The target is 23S rRNA (pseudouridine1915-N3)-methyltransferase from a Euryarchaeota archaeon. The site spans helices, a short strand and neighboring loops, and the binder is an antibody Fv.

Target sequence: MGRIFIHLHGKPKDKSKASLIQMYKKRLEIESVKIVEHNDSLSNIEYVKKVQDFSKNGQVIFFEEKGSEYNSIDFSNLFKSWKLEQEDTHLVIGPAEGFPPHSFSKISLSKFTFPHELAALILIEQIYRSTQILKGTKYHK

Starting Fv: VH: QVQLVQSGAEVKKPGSSVKVSCKASGYNFTGKTISWVRQAPGQGLEWIGGILALFNLKNYNAKFQGRVTITVDKSTTTAYMELSSLRSEDTAVYFCARGKSSFLWSLLDVWGQGTTVTVSS VL: DIQMTQSPSSLSASVGDRVTITCKASQSISFKLAWYQQKPGKAPKFLIYAADNLASGVPDRFSGSGSGTDFTLTISSLQPEDFATYFCQQYYQVPATFGQGTKLEIK

Predicted complex (target, then binder):
């Protein structure tokens, strides 16, 4: 079963967001979901290159405003499909200045624009929500 | 077992349209892409476009943009490719193929048997 | 679009020979390269992904290598069933593009 990697450009600077991300990171350890925090000194081009090289044996999905949108149930079905693949799935949150122009696969978190730290937290929460939907817990209502 | 079964051969006149079907079985249809690839006689492979059924998410090769429509019917687990304004150079075998994962549009691990489309006056 | 160029376009070899086919991308595609085998009148068969990972059921006489722009497919000891046309293909970006093919013929 494939692992899920969530790639971030830098660590969260906001203490409240950092605390929430750490909480979800702990909960997700048993789900084969890893959070990878890259050096925030990387340019957007260097960051993308580093993620692509890291993801040699997996698919890479970029989270941007212009990506495809979905509800939490549909996202959980996509998450289930990633977990069943042989290869890893790499989910990428962009740096504060955004990604360079690219032709890679995209998902949108919302039509709204979010600061990158909040976008990271939202993605991480949606991944956790997906684990709970698949287990049938009361977390998702 | 994973299987993609395509509709039969077609003979068409220039200016008309063709719609090829691709029935999928043996896997979670909505979780993986279906792509269309063609091969003219004695030629290489050319990617036309693809679809992820879960989000109705489509990508097309710009060469075919405006002439090609790719759709799915989730209830029958069937993908379709329609190519319009046919020309003699559209004569080819048209393959459907499954993407290995949900977002690797062109990494194609299971292929249909092919559908020969002949365009002649 | 990323252009994929294969060499040679055809070659003749005998059973038991070691064969190398090359593929060059017009820009870096990292490791995002696949190889396919196609026999006459048949659909392509998935052989290798990520430059060097064998697909399920592919014999270990097949191997791939390379990254960036330069890639190779090697067959260490040809078998009768290996005579076919081989295509490389990048899946780094849309649109997917294939090499023109290398036809491997029995000598």
């Amino acid at each position: 079963m494939g692992r899920i990697f969530i790639h971030l450009h830098g660590k969260p600077k906001d203490k409240s967001k950092a605390s929430l991300i750490q909480m979800y990171k702990k909960r997700l350890e048993i789900e084969s979901v890893k959070i990878v925090e890259h050096n925030d000194s990387l340019s957007n081009i260097e960051y993308v290159k580093k993620v692509q090289d890291f993801s040699k044996n997996g698919q890479v999905i970029f989270f941007e405003e212009k990506g495809s949108e979905y509800n939490s149930i549909d996202f959980s079905n996509l998450f289930k499909s990633w977990k069943l693949e042989q290869e890893d799935t790499h989910l990428v949150i962009g740096p504060a200045e955004g990604f360079p122009p690219h032709s890679f696969s995209k998902i949108s978190l919302s039509k709204f624009t979010f600061p990158h730290e909040l976008a990271a937290l939202i993605l991480i929460e949606q991944i956790y929500r997906s684990t709970q939907i698949l287990k049938g817990t009361k977390y998702h209502k | 077992q994973v299987q993609l079964v395509q509709s039969g051969a077609e003979v068409k006149k220039p200016g008309s349209s063709v719609k090829v079907s691709c029935k999928a079985s043996g896997y979670n249809f909505t979780g993986k892409t279906i792509s269309w690839v063609r091969q003219a006689p004695g030629q290489g492979l050319e990617w036309i476009g693809g679809i992820l059924a879960l989000f109705n998410l489509k990508n097309y090769n710009a060469k075919f943009q405006g002439r090609v429509t790719i759709t799915v019917d989730k209830s029958t687990t069937t993908a379709y490719m329609e190519l319009s304004s046919l020309r003699s150079e559209d004569t080819a075998v048209y393959f459907c193929a499954r993407g290995k994962s949900s977002f690797l549009w062109s990494l194609l691990d299971v292929w249909g048997q092919g559908t020969t489309v002949t365009v002649s006056s | 679009d990323i252009q994929m160029t294969q060499s040679p376009s055809s070659l003749s070899a005998s059973v038991g020979d070691r064969v190398t086919i090359t593929c060059k991308a017009s820009q870096s595609i990292s490791f995002k390269l696949a190889w396919y085998q196609q026999k006459p009148g048949k659909a392509p068969k998935f052989l290798i992904y990520a430059a060097d990972n064998l697909a399920s059921g592919v014999p270990d006489r097949f191997s791939g290598s390379g990254s960036g722009t330069d890639f190779t497919l090697t067959i260490s000891s040809l078998q009768p069933e290996d005579f076919a046309t081989y295509f490389c293909q990048q899946y780094y970006q849309v649109p997917a593009t294939f090499g023109q093919g290398t036809k491997l013929e029995i000598k």

Numbering is sequential along each chain, and binder residues carry a VH or VL label. At the start, CDR-H2 and CDR-H3 cover a hydrophobic patch formed by target I61, Y70, L78 and I107, while VL meets the polar stretch from target Q52 to G58. All structures are model-generated, and every effect on binding is predicted by evaluating them, not measured. Each variant is made from and compared with the incumbent, the best design so far.

## Variant 1

VH L57R is paired with VL Y49K. The CDR-H2 leucine rests against target S68, and the framework tyrosine lies against target E87 and hydrogen-bonds to it. The variant ranks far worse and yields no reliable binding pose. Lysine might seem to suit a nearby glutamate, but lost packing at either position could outweigh any attraction.

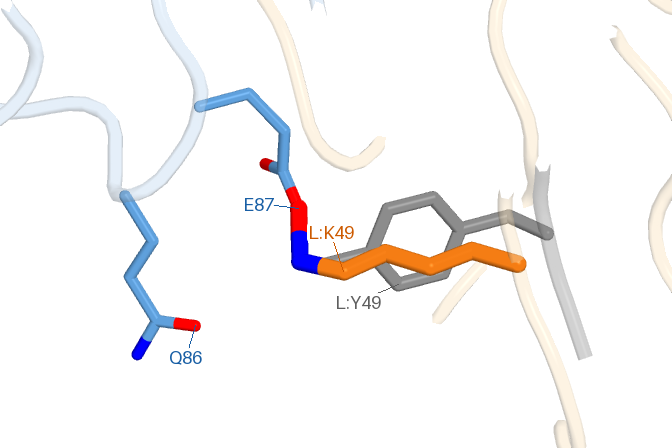
VL Y49K near target Q86 and E87, with the old side chain gray, the new one orange and target residues blue. The close-ups each come from a single predicted structure, whose polar contacts are dashed; only those that persist from model to model count as bonds in the text.

## Variant 2

VH S101K and VL Q93H alter lightly engaged residues: the CDR-H3 serine grazes target Q59 and E85, and the CDR-L3 glutamine brushes target S103. The pair is predicted to be severely damaging, and the Fv cannot be placed with confidence. Such faint original contacts do not explain the loss, though lysine may crowd CDR-H3.

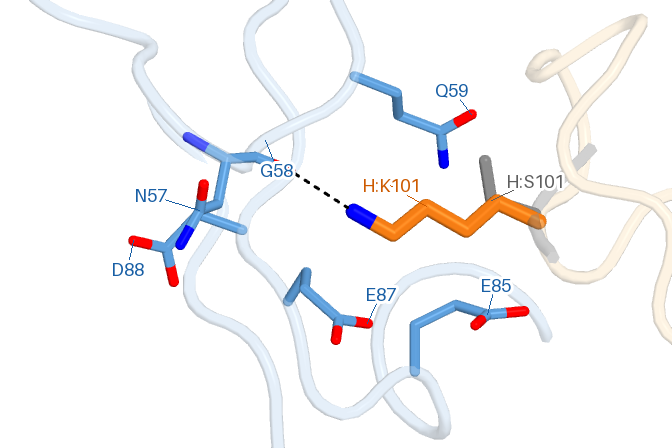
VH S101K near target Q59, E85 and E87.

## Variant 3

This variant combines VH S102R with VL D52E. The CDR-H3 serine hydrogen-bonds to target W82 and, through its backbone, to target E85; the CDR-L2 aspartate forms a salt bridge with target K56. Predicted binding is much worse, with no dependable pose. Arginine may overfill the serine's space, but its effect is not separated from that of the longer acid.

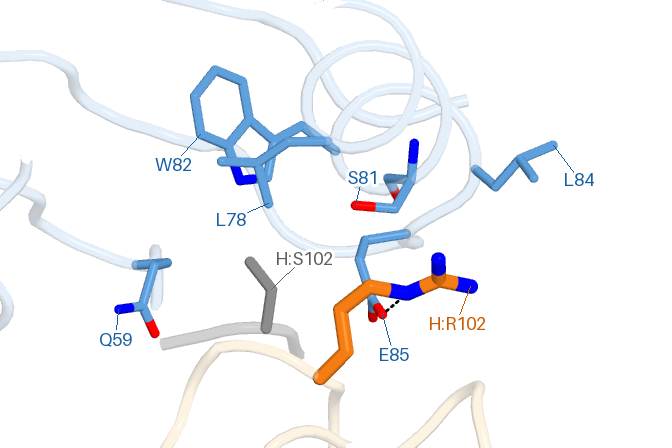
VH S102R among target Q59, W82 and E85.

## Variant 4

VL D52N replaces the aspartate that pairs with target K56 by a neutral amide. It is predicted to be tolerated, ranking about the same, and the starting design remains the incumbent. The asparagine has no lasting target contact, VL A50 shifts from target K56 to N57, and VL K32 loses its bond to the target S55 backbone. The salt bridge appears dispensable, perhaps because water competes for both charges.

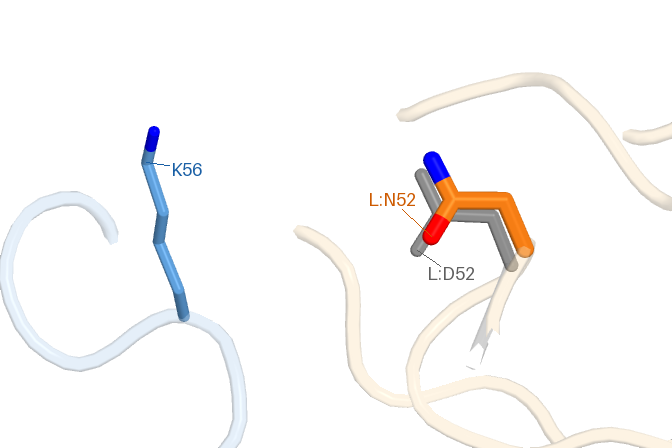
VL D52N beside target K56.

## Variant 5

VH S102Q lengthens the residue that hydrogen-bonds to target W82 and E85 while keeping it polar. This substitution alone ranks far worse, leaving no credible complex. Hydrogen-bonding ability is apparently not enough here: the site probably needs a small side chain with its hydroxyl close to the backbone.

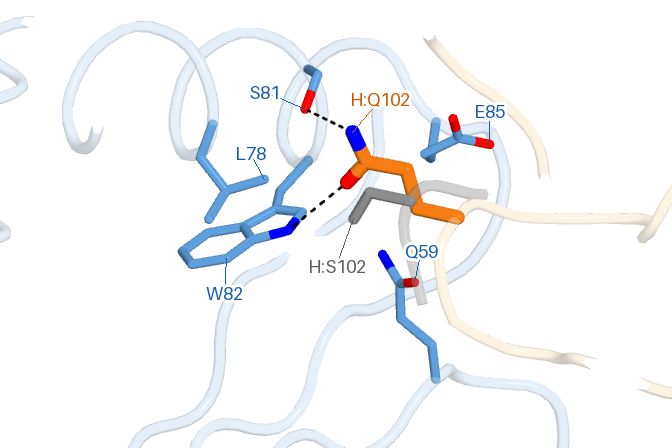
VH S102Q with target Q59, S81, W82 and E85.

## Variant 6

VH F103L/W105I makes two CDR-H3 aromatics aliphatic. The phenylalanine nestles against target I61, L78, S105 and I107, and its backbone bonds to target Q59 and S105; the tryptophan only skims target S105. The result is predicted to bind far worse, and its placement is uncertain. Leucine may underfill the hydrophobic patch, or the tryptophan may be needed to shape the loop.

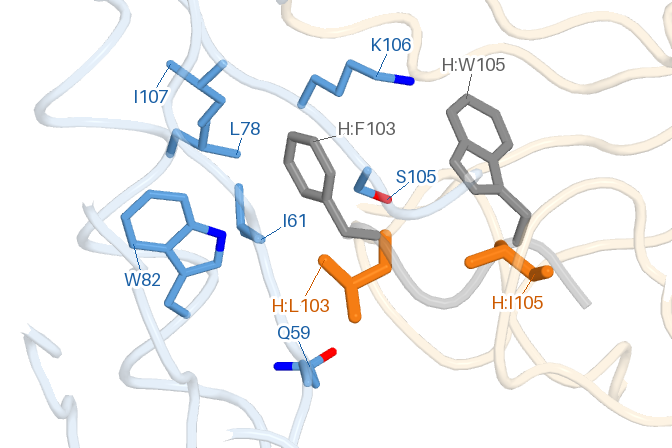
VH F103L/W105I with target I61, L78, S105 and I107.

## Variant 7

VH K100T/S101Y/W105S changes CDR-H3 residues with only glancing contacts: lysine with target Q86 and E87, serine with target Q59 and E85, and tryptophan with target S105. Together they are predicted to be highly damaging. No trustworthy pose emerges. Redistributing so much bulk could distort the loop, but no single substitution can be blamed.

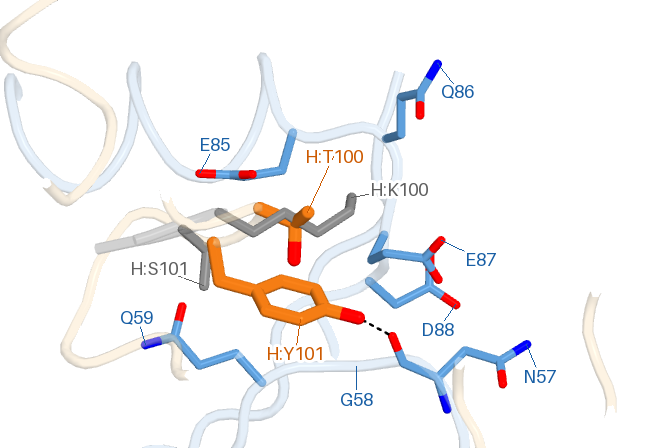
VH K100T/S101Y near target Q59, E85, Q86 and E87.

## Variant 8

Two lysines change in VH K100R and VL K32T. The first just reaches target Q86 and E87, while the second, in CDR-L1, hydrogen-bonds to the backbone of target S55 and G58. The variant ranks much worse and lacks a well-defined pose. Threonine is probably too short to make those backbone bonds, although the arginine may contribute too.

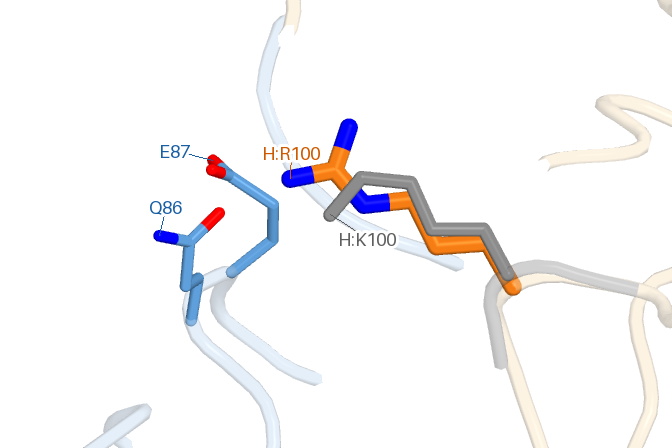
VH K100R near target Q86 and E87, with the variant laid onto the earlier design's pose.

## Variant 9

VL Y92M puts a flexible side chain in place of the CDR-L3 ring that lies against target Q52 and F104. Binding is predicted to be far worse, and the modelled complex is too uncertain to read. Methionine is hydrophobic, so the likely deficit is the broad, rigid face that tyrosine offers target F104.

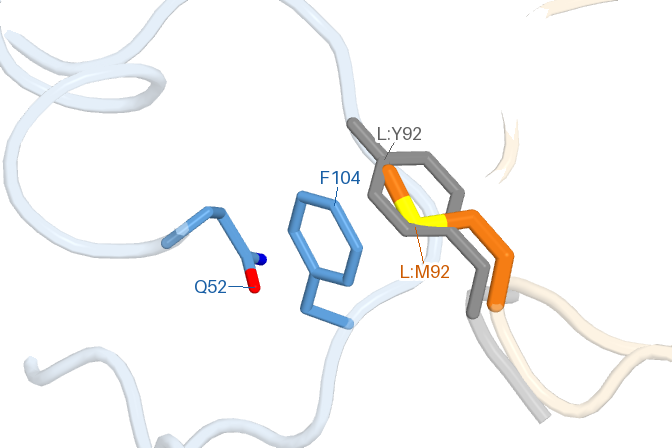
VL Y92M with target Q52 and F104.

## Variant 10

VL K32R keeps the positive charge on the residue that bonds to the backbone of target S55 and G58. It is predicted to be strongly damaging, with no convincing placement of the Fv. Geometry seems to matter beyond charge: a compact ammonium group may fit among backbone carbonyls where a wide, flat guanidinium cannot.

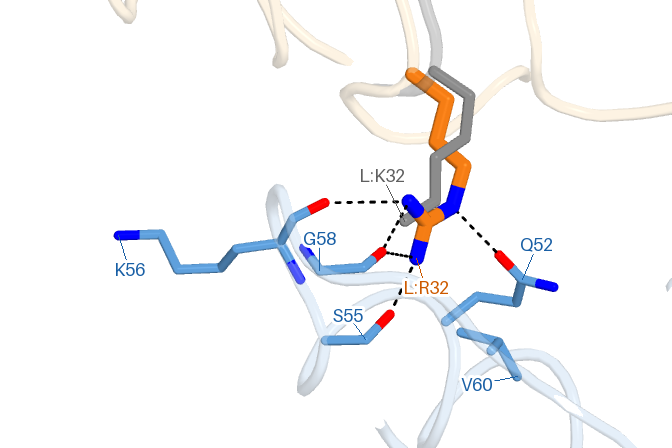
VL K32R among target Q52, S55, K56 and G58.

## Variant 11

VH S101G removes the side chain of the serine that grazes target Q59 and E85. The variant ranks better and becomes the incumbent. Glycine touches those residues just as lightly, but the VH S102 backbone gains a hydrogen bond to target Q59, while the VH F103 backbone loses its bond to target S105. The benefit is probably indirect, with glycine's flexibility letting the loop settle against the target strand.

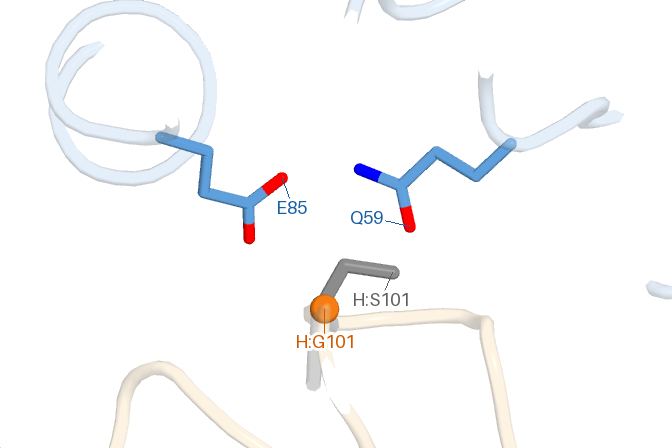
VH S101G beside target Q59 and E85.

## Variant 12

VH S102Q and VL K32T are combined on the new incumbent. The serine now bonds to target Q59, W82 and E85, and the lysine to target S55 and G58. The combination ranks far worse, without a reliable pose. The glutamine was already damaging alone, and the adjacent glycine does not rescue this pair, which probably disturbs polar contacts on both chains.

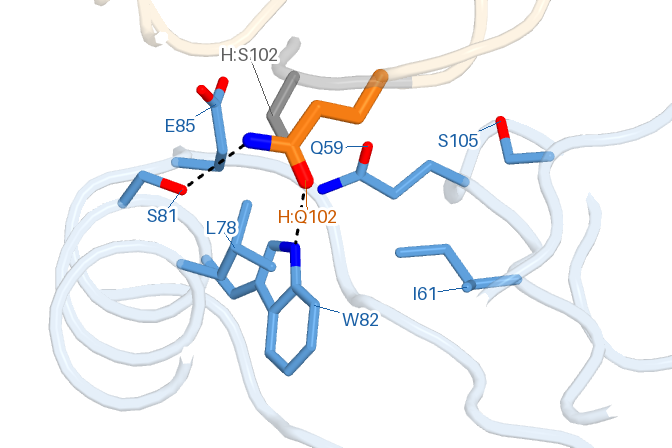
VH S102Q among target Q59, I61, W82 and E85.

## Variant 13

In VH L54I/K100R/S102V, the outgoing leucine contacts target N77 and L78, the lysine leans on target E87, and the serine bonds to target Q59, W82 and E85. The variant is predicted to bind much worse, and its contacts cannot be assigned. Valine lacks a hydroxyl for target W82, a plausible cause, though the other substitutions are not tested alone.

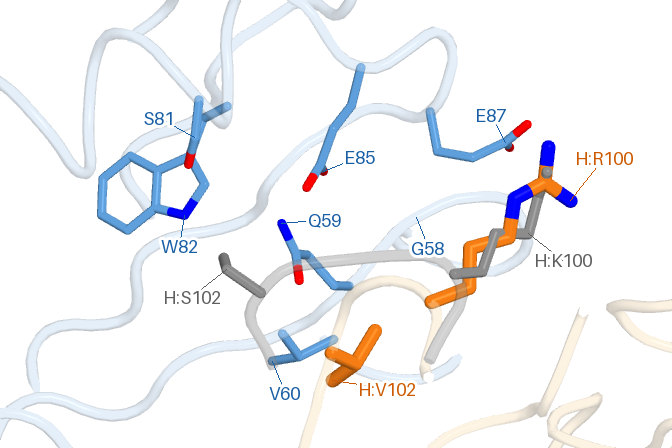
VH K100R/S102V near target Q59, W82, E85 and E87, with the variant superimposed on the earlier design's pose.

## Variant 14

VH L104S accompanies VL S30R. The leucine sits against target Q59; the CDR-L1 serine touches target Q52 and hydrogen-bonds to its backbone and to target D53. This pair is predicted to be very damaging and gives no settled pose. Arginine may not fit the serine's close polar contacts, and shrinking the leucine may cost packing.

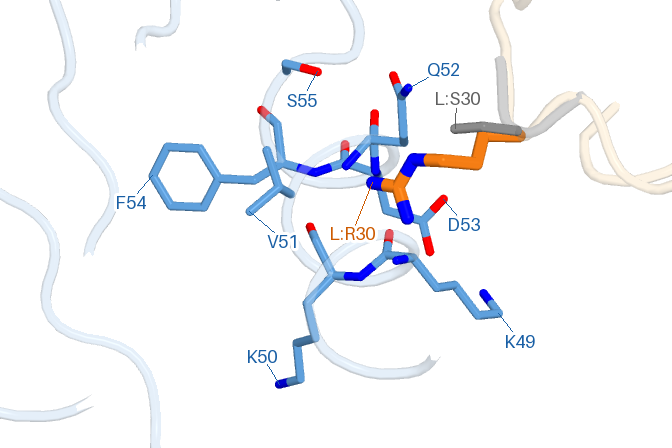
VL S30R near target Q52 and D53, with the variant overlaid on the earlier design's pose.

## Variant 15

VL F31Y/A96G adds a hydroxyl to the ring lying against target D53 and K56, and trims a CDR-L3 alanine with no persistent target contact. The pair is predicted to be advantageous, and both substitutions enter the incumbent.

The tyrosine keeps only the packing with target K56, and the glycine stays out of steady contact. VH F55 now reaches target I107 and the VH F103 backbone regains its bond to target S105, while VL K32 releases the target G58 backbone. These scattered changes suggest a small repositioning of the Fv, which either substitution could cause.

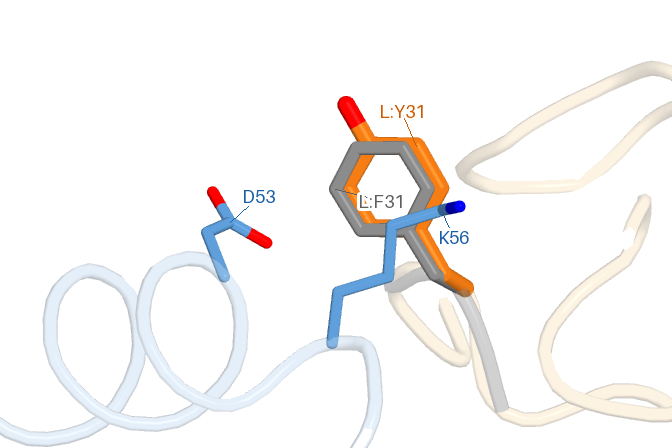
VL F31Y with target D53 and K56.

## Variant 16

VH F55I/L104T comes with the reversion VL Y31F. The CDR-H2 phenylalanine covers target Y70, D74, L78 and I107, the leucine meets target Q59, and the tyrosine meets target K56. This variant ranks better and takes over as the incumbent.

Isoleucine keeps the hydrophobic partners but not target D74, threonine still contacts target Q59, and the restored phenylalanine stays on target K56. VH K100 gains a hydrogen bond to target Q86, and VH F103 no longer packs against target L78. Smaller, branched side chains may seat VH more comfortably, but the credit cannot be divided.

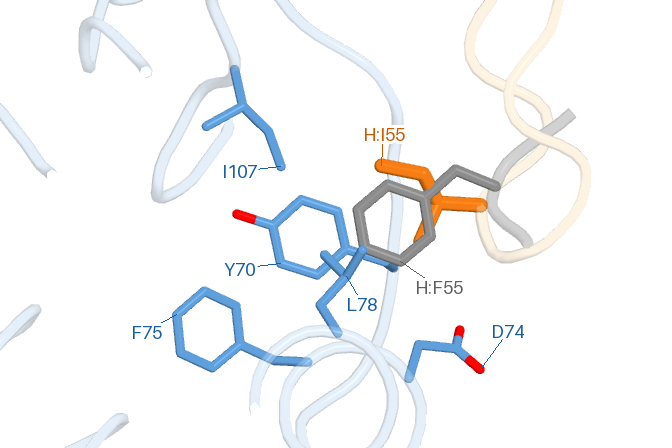
VH F55I among target Y70, D74, L78 and I107.

## Variant 17

VH G101H/F103Y is joined by VL Y92L. The glycine brushes target Q59 and E85. The phenylalanine contacts target I61, S105 and I107, with backbone bonds to target Q59 and S105, and the tyrosine rests on target Q52 and F104. The variant is predicted to bind far worse, so the incumbent stays.

Histidine packs against target Q59 and E85 and bonds to target E87, the new tyrosine bonds to the backbone of target S105 and K106, and VH K32 gains a salt bridge with target E85. However, VH Y103 misses target I107, VL L92 misses target F104, VH T104 leaves target Q59, and VH K100 and VL S30 lose bonds to target Q86 and Q52, respectively. The added polar contacts probably fail to repay the lost packing and the cost of shedding water.

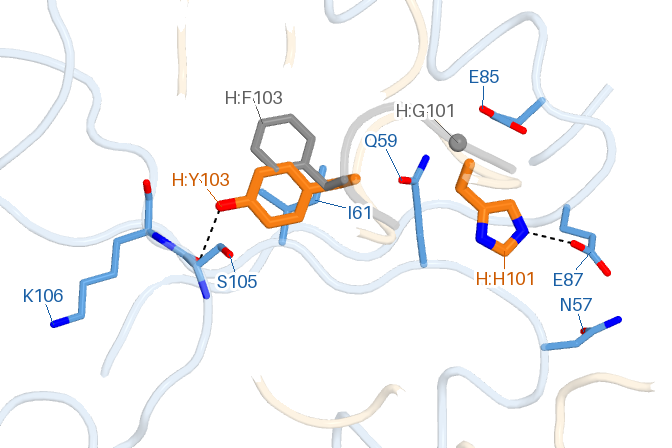
VH G101H/F103Y with target Q59, I61, E85, E87, S105 and K106.

## The best design and what the target favors

Variant 16 is the overall best and ranks far better than the start. It carries VH F55I/S101G/L104T and VL A96G.

Final Fv: VH: QVQLVQSGAEVKKPGSSVKVSCKASGYNFTGKTISWVRQAPGQGLEWIGGILALINLKNYNAKFQGRVTITVDKSTTTAYMELSSLRSEDTAVYFCARGKGSFTWSLLDVWGQGTTVTVSS VL: DIQMTQSPSSLSASVGDRVTITCKASQSISFKLAWYQQKPGKAPKFLIYAADNLASGVPDRFSGSGSGTDFTLTISSLQPEDFATYFCQQYYQVPGTFGQGTKLEIK

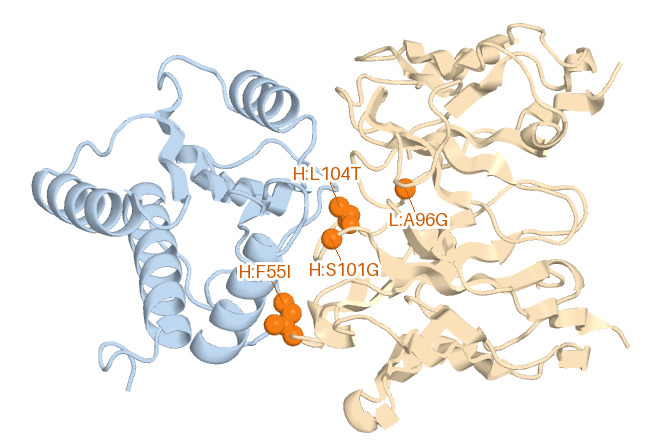
The final complex, with the target pale blue, the binder pale orange and side chains that differ from the start as orange spheres.

The predictions favor hydrophobic side chains over target I61, Y70, L78 and I107, supplied by VH L54, I55 and F103. In CDR-H3 they favor glycine at VH 101 and serine at VH 102, whose side chain and backbone bond to target Q59, W82 and E85. Threonine is accommodated at VH 104, and VH K100 reaches target Q86. On VL, they favor lysine at 32 beside target S55 and an aromatic ring at 92 against target F104. VL S30, F31 and Y49 add contacts whose individual importance is untested, while the charge at VL 52 appears optional.

The clearest things to avoid are glutamine at VH 102, arginine at VL 32 and methionine at VL 92, each predicted to be severely damaging alone. Bulky residues at VH 101 and replacements of VH F103 also fare poorly, though only in combinations. Overall, the predictions favor close fit and preserved packing over added charges or hydrogen bonds.